# Reworking a minibinder against the sulfur carrier protein ThiS

The starting design was an 81-residue minibinder set against ThiS, a sulfur carrier protein from the Terrabacteria group. All structures and binding outcomes described here were computed, not measured.

Target sequence: MEVIINGDTFHFEQELSIVAILKELEIDENRVVVEHNQQLIQQAQFHNQMVKSSDRLELLEFVGGG

Starting binder: DNGNKSVDIGFPREQDGVTIDLTVRVIKDPQGRLSFDVWADGVEVPVTVEHVGDVVTIRFVFEGRRWTVDFIVLRREDRRQ

Modelled complex:
Amino acid sequence: MEVIINGDTFHFEQELSIVAILKELEIDENRVVVEHNQQLIQQAQFHNQMVKSSDRLELLEFVGGG
Amino acid sequence: DNGNKSVDIGFPREQDGVTIDLTVRVIKDPQGRLSFDVWADGVEVPVTVEHVGDVVTIRFVFEGRRWTVDFIVLRREDRRQ
């Protein structure tokens, strides 16, 4: 499966939920905003929302501040 | 309703030994533009939002302190040293 994340192509061995992709990327699901195919996805739906080949994700992660 | 979409994200923010609970509402308008509403310890605060490259910086004043919160657009190629 190939997914476009923040404009870059990523390869995964299978279709994954949003939460599974976040774990693969080592991203804290509690500190990230996800758009899936231009739709904002509620945090409560991360485990139910499946990502398919050629889908687009935009991830905004809160960082420690500064 | 379906014209604007939003999500709320909450996390503790520590700065200068002081911790507040932030709630950030990220709003996408029908044109795809992002905006942000912020609550500090449950109190809505006016914010300034600045977009520079892949970073969105949110600034506000709360209880006499100046706060800054950054969002970074994540790309794996940008995770190099």

The binder's sixth strand paired backbone to backbone with target E61 and V63, and the following loop reached target N6 and F10. Strands 1 and 2 covered target V33, while side chains from all three strands surrounded target F62.

Each variant was compared with the parent sequence, the best design up to that point, and only improvements were carried forward.

## V7→L + V26→I

Both binder valines rested on target V33, and V7 also met target Q42. Introducing these replacements was predicted to lower binding sharply. No reliable binding arrangement emerged, so crowding by the larger side chains is only a guess.

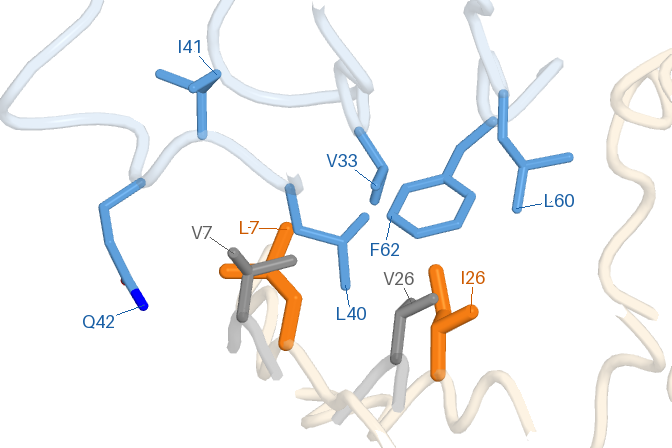
V7→L + V26→I near target V33, Q42 and F62, with old side chains gray, new ones orange and target residues blue. In every panel, a dashed line is a polar contact in that particular model; the text goes by what most predictions agree on, which may be fewer bonds.

## I9→R + R13→K

In strand 1, binder I9 touched target N30, R31, V32 and F62, while binder R13 engaged target G64 and G65. Bearing both replacements, the binder was expected to bind less strongly. It could not be placed with confidence, leaving no contacts to explain why.

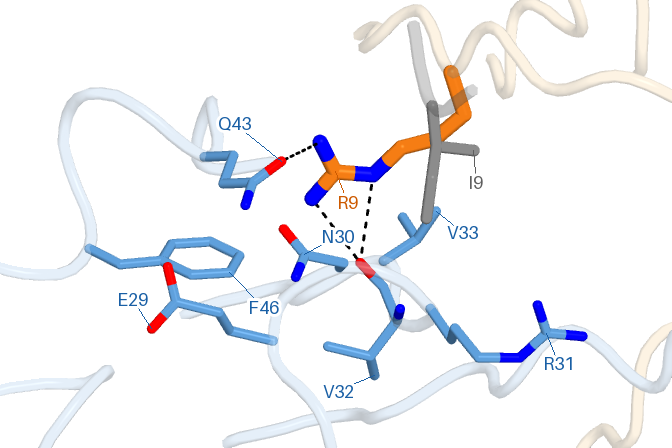
I9→R near target N30, R31 and V32.

## F71→L

Binder F71, in strand 6, lay against target L60 and F62. With leucine there, the modelled binder appeared to bind more tightly and became the parent sequence. L71 kept both contacts and added target E61, while binder V26 reached target F62. The smaller hydrophobic side chain may have let the surfaces settle closer.

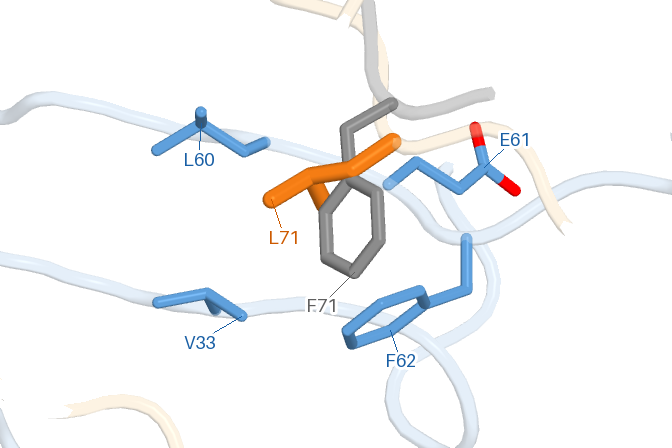
F71→L beside target L60, E61 and F62.

## D70→E

Binder D70 paired with the backbone of target V63, touched G65 and hydrogen-bonded to G66. The prediction for glutamate was essentially no change in binding. E70 kept only the backbone pairing, suggesting that the other contacts contributed little.

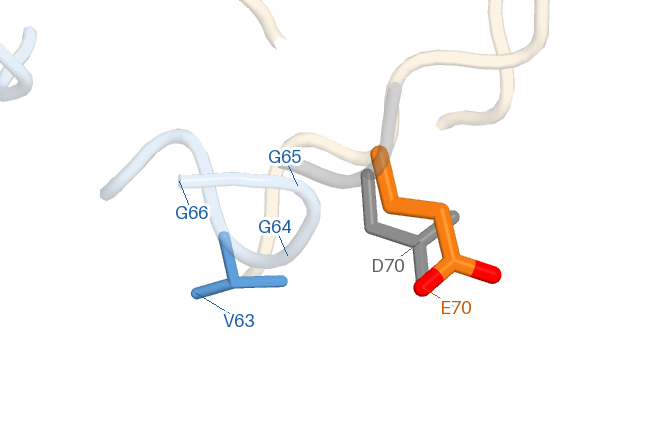
D70→E alongside target V63 through G66.

## R13→H + L71→Y

Binder R13 touched target G64, and binder L71 sat on target L60, E61 and F62. Introducing this pair lowered predicted binding. H13 still met G64, but Y71 lost E61. A bulky ring may suit position 71 poorly, as phenylalanine had suggested, though histidine could share the blame.

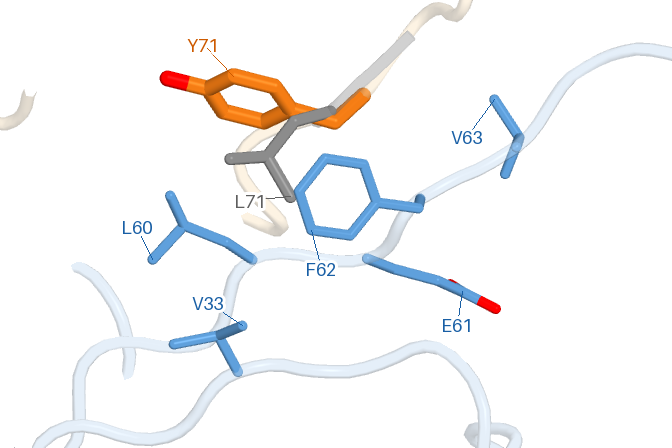
L71→Y beside target L60, E61 and F62.

## K28→A + D70→E

Binder K28, in strand 2, formed a salt bridge with target E35, touched L40 and hydrogen-bonded to the Q38 backbone. Binder D70 lay along target V63, G65 and G66. Bearing these replacements, the binder was computed to bind less strongly. A28 retained only L40. Since D70→E alone had been neutral, losing lysine's charge and reach was the likely cost.

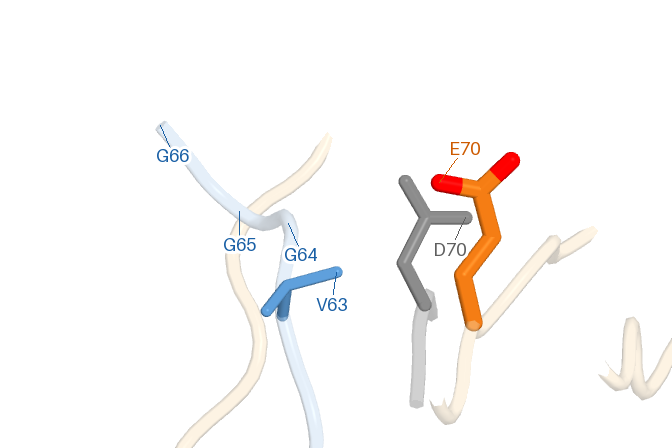
D70→E near target V63, G65 and G66.

## K5→Q + R76→H

Binder K5, in strand 1, only grazed target L40, while binder loop residue R76 formed a salt bridge with target D8. With both replaced, predicted binding tightened, and this became the parent sequence.

Q5 hydrogen-bonded to the backbones of target Q38 and L40, and H76 settled against target F10 and L25. Glutamine's amide can both donate and accept hydrogen bonds, which plausibly suited that exposed backbone.

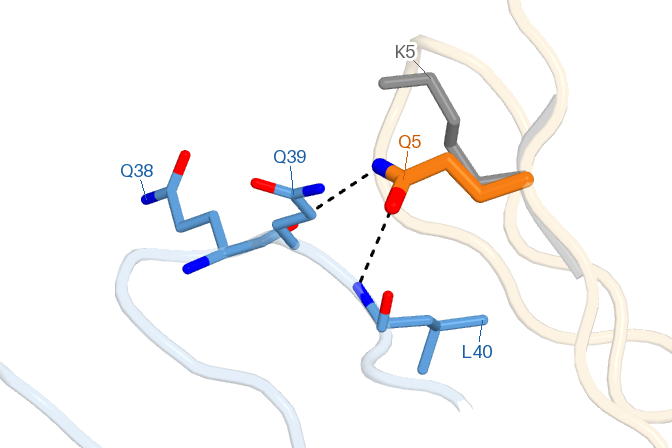
K5→Q beside target Q38, Q39 and L40.

## Q5→F

Binder Q5 held the backbone of target Q38 and L40. The predicted call for phenylalanine was reduced binding. F5 merely brushed L40, and its ring could not supply the amide's hydrogen bonds, which probably explains the drop.

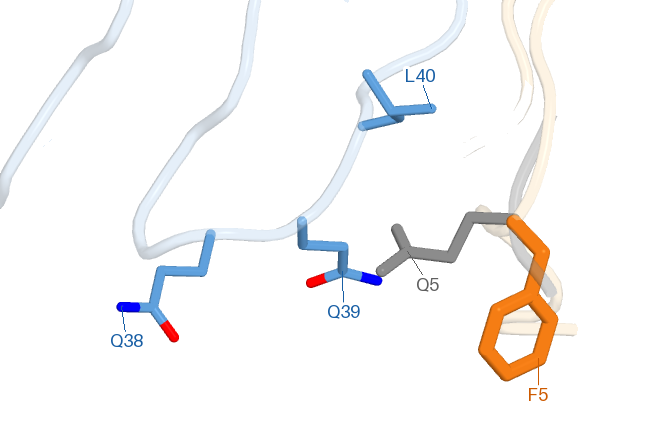
Q5→F beside target Q38, Q39 and L40.

## I9→V + V73→R

Binder I9 contacted target R31 and F62, and binder loop residue V73 contacted target N6 and L60. Introducing the pair raised predicted binding, and both were carried forward.

V9 kept the same partners, whereas R73 gained a salt bridge with target E58 and a hydrogen bond to the N6 backbone. Those polar links offer a plausible reason, although neither replacement was tested alone.

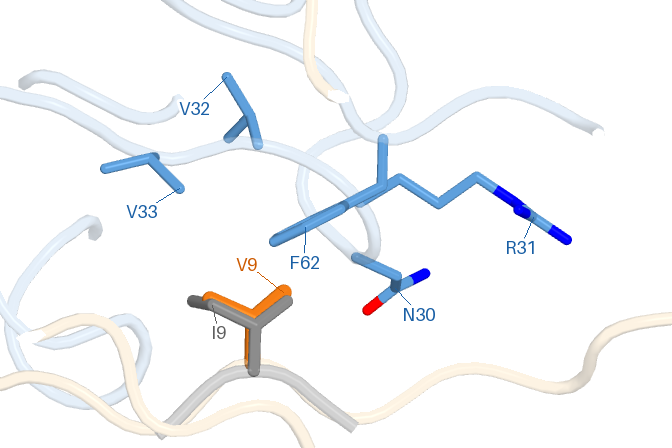
I9→V near target R31 and F62.

## V24→R + L74→S

Binder V24, in strand 2, touched target F62. Binder L74 leaned on target I27 and E61, its backbone bonding to N6 and L59. Bearing both replacements, the binder was predicted to bind more strongly and became the parent sequence.

R24 kept F62 and hydrogen-bonded to the target G66 backbone, while S74 retained only the N6 bond. Binder F11 and R13 gained contacts with target G66 and G65, respectively, so a better hold on the tail may have outweighed the loop's losses.

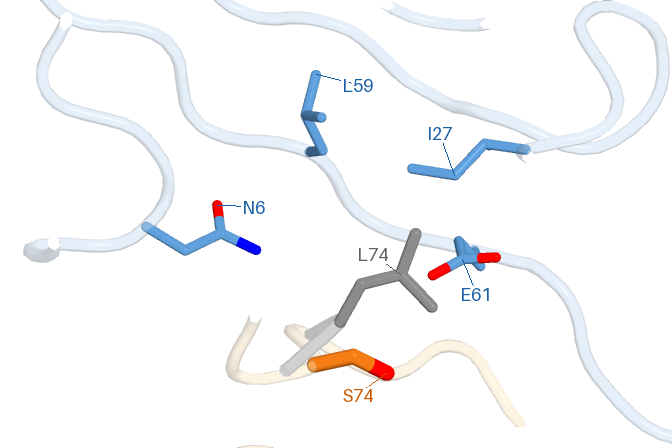
L74→S among target N6, I27, L59 and E61.

## Q5→V + R73→S

Binder Q5 bonded to target Q38 and L40, and binder R73 to target N6 and E58. With these replacements, the modelled binder appeared to bind far less tightly. V5 found no lasting partner, S73 only skimmed the surface, and the binder shifted. The two longer polar side chains had probably helped hold it in place.

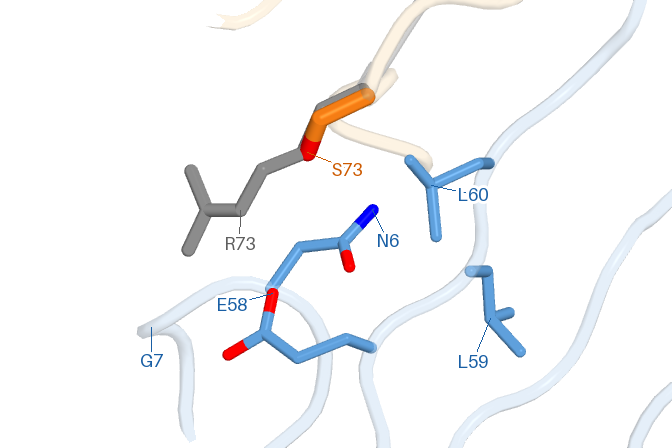
R73→S near target N6, E58 and L60.

## F11→D + R13→L

In strand 1, binder F11 nestled among target N30, R31, F62 and G66, while binder R13 hydrogen-bonded to the target G65 backbone. The prediction for this pair was reduced binding. D11 formed a salt bridge with R31 and L13 touched target G64, apparently too little to replace the ring's packing and arginine's hydrogen bond.

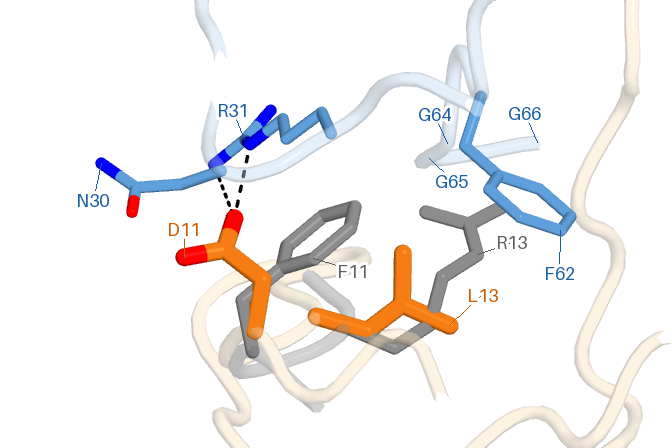
F11→D + R13→L near target R31, F62 and G65.

## R13→N + R80→Y

Binder R13 lay on target G65 and G66. Binder loop residue R80 met target H11 and F12 and formed a salt bridge with E24. Introducing both replacements lowered predicted binding greatly. N13 had no stable contact and Y80 touched only target L25, suggesting that two separate attachment points had loosened.

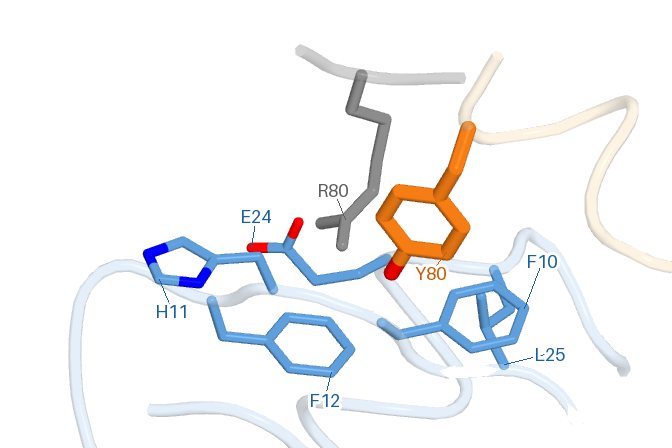
R80→Y near target H11, F12, E24 and L25.

## R13→N + K28→E

Binder R13 held the target's glycine tail, and binder K28 paired with target E35. Bearing these replacements, the binder was expected to bind much less strongly. Neither new residue kept a steady contact, and the binder moved on the target. Repulsion between E28 and target E35 may have compounded the loss at the tail.

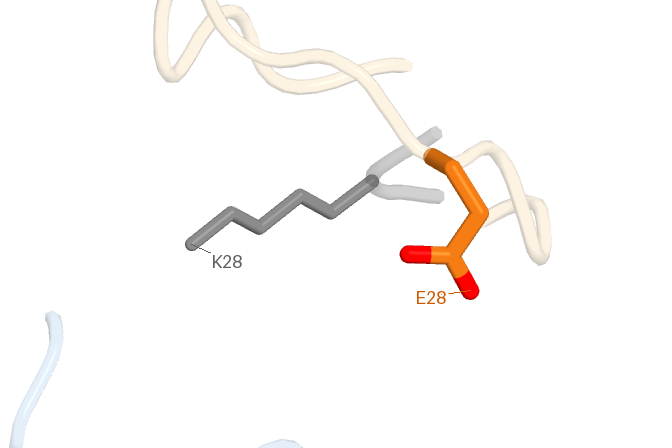
K28→E, with the old binder laid onto the new pose and no target residue close enough to draw.

## R24→T + I72→S

Binder R24 contacted target F62 and G66, while binder I72, in strand 6, paired with target E61 and touched V63. With both replaced, the modelled binder appeared to bind about as tightly. T24 still met F62, and S72 kept both partners. Backbone pairing needs no particular side chain, which may explain the tolerance at 72.

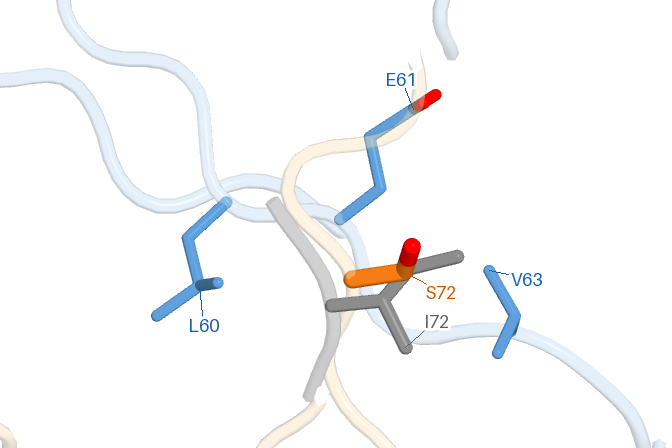
I72→S beside target L60, E61 and V63.

## F11→S

Binder F11 filled the space among target N30, R31, F62 and G66. The predicted call for serine was a large loss of binding. S11 made only a backbone hydrogen bond with N30, and binder R13 and E14 lost contacts with target G65. The ring likely supported its neighbors as well as providing its own packing.

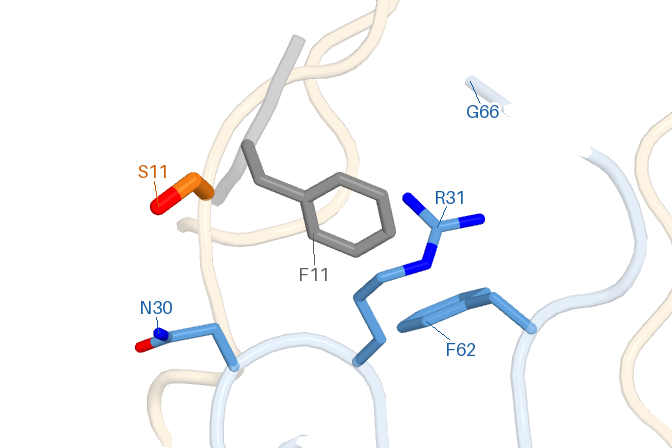
F11→S among target N30, R31, F62 and G66.

## R13→T + V69→M

Binder R13 gripped target G65 and G66, and binder V69, in strand 6, touched target F62 and G66. Introducing the pair was predicted to lower binding. Both new residues made only faint contact. Threonine may have been too short and methionine too long, but their effects were not separated.

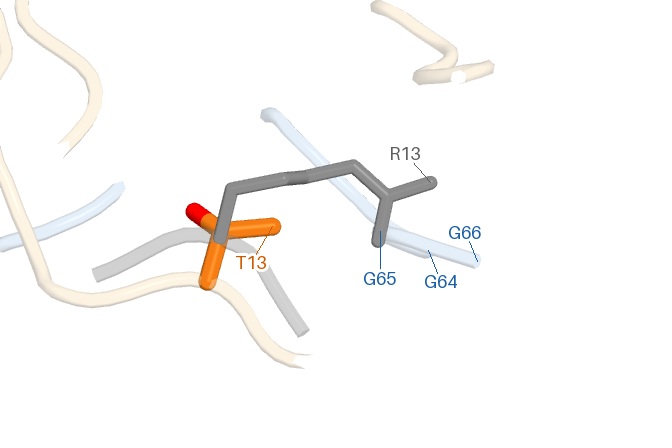
R13→T beside target G64, G65 and G66.

## H76→R

Binder H76 rested on target F10 and hydrogen-bonded to E61. Bearing arginine again, the binder was computed to bind with about the same strength. R76 formed a salt bridge with E61 and contacted target L25 and I27, apparently an even trade. This hints that Q5 drove the earlier gain from K5→Q + R76→H, though the parent sequence had since changed.

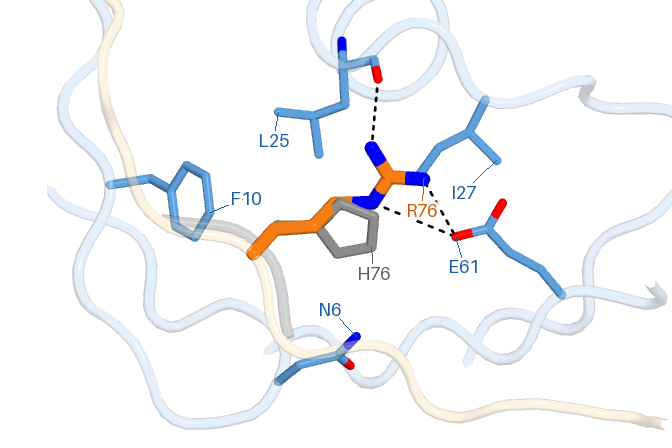
H76→R near target F10, L25, I27 and E61.

## The final design

The best design combined K5→Q + I9→V + V24→R + F71→L + V73→R + L74→S + R76→H. Its predicted binding was far better than that of the starting design, and its interface was modelled with confidence.

Final binder: DNGNQSVDVGFPREQDGVTIDLTRRVIKDPQGRLSFDVWADGVEVPVTVEHVGDVVTIRFVFEGRRWTVDLIRSRHEDRRQ

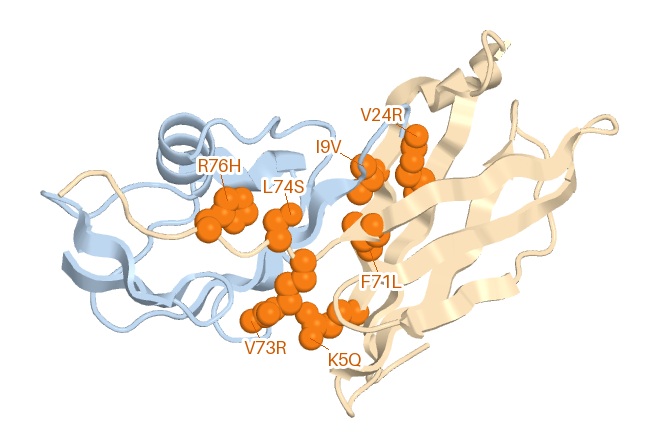
The final complex, with the target pale blue, the binder pale orange and side chains that differ from the start as orange spheres.

## What ThiS wants from a binder

The predictions favored backbone pairing from binder positions 70 and 72 to target V63 and E61, with hydrophobic packing around target F62. That packing worked best with phenylalanine at binder position 11 and leucine at 71, alongside compact valines at 7, 9, 26 and 69.

Around this core, they favored long polar side chains: binder Q5 for the backbone of target Q38 and L40, K28 for target E35, R73 for target E58, R13 for the glycine tail and possibly R80 for target E24. The evidence for those arginines came only from paired replacements. Binder positions 24, 70, 72 and 76 tolerated some change.

The predictions argued against a small polar residue at binder position 11, an aromatic ring at 71, a hydrophobic residue at 5, enlarging 7 and 26 together, and removing or reversing the charge at 28.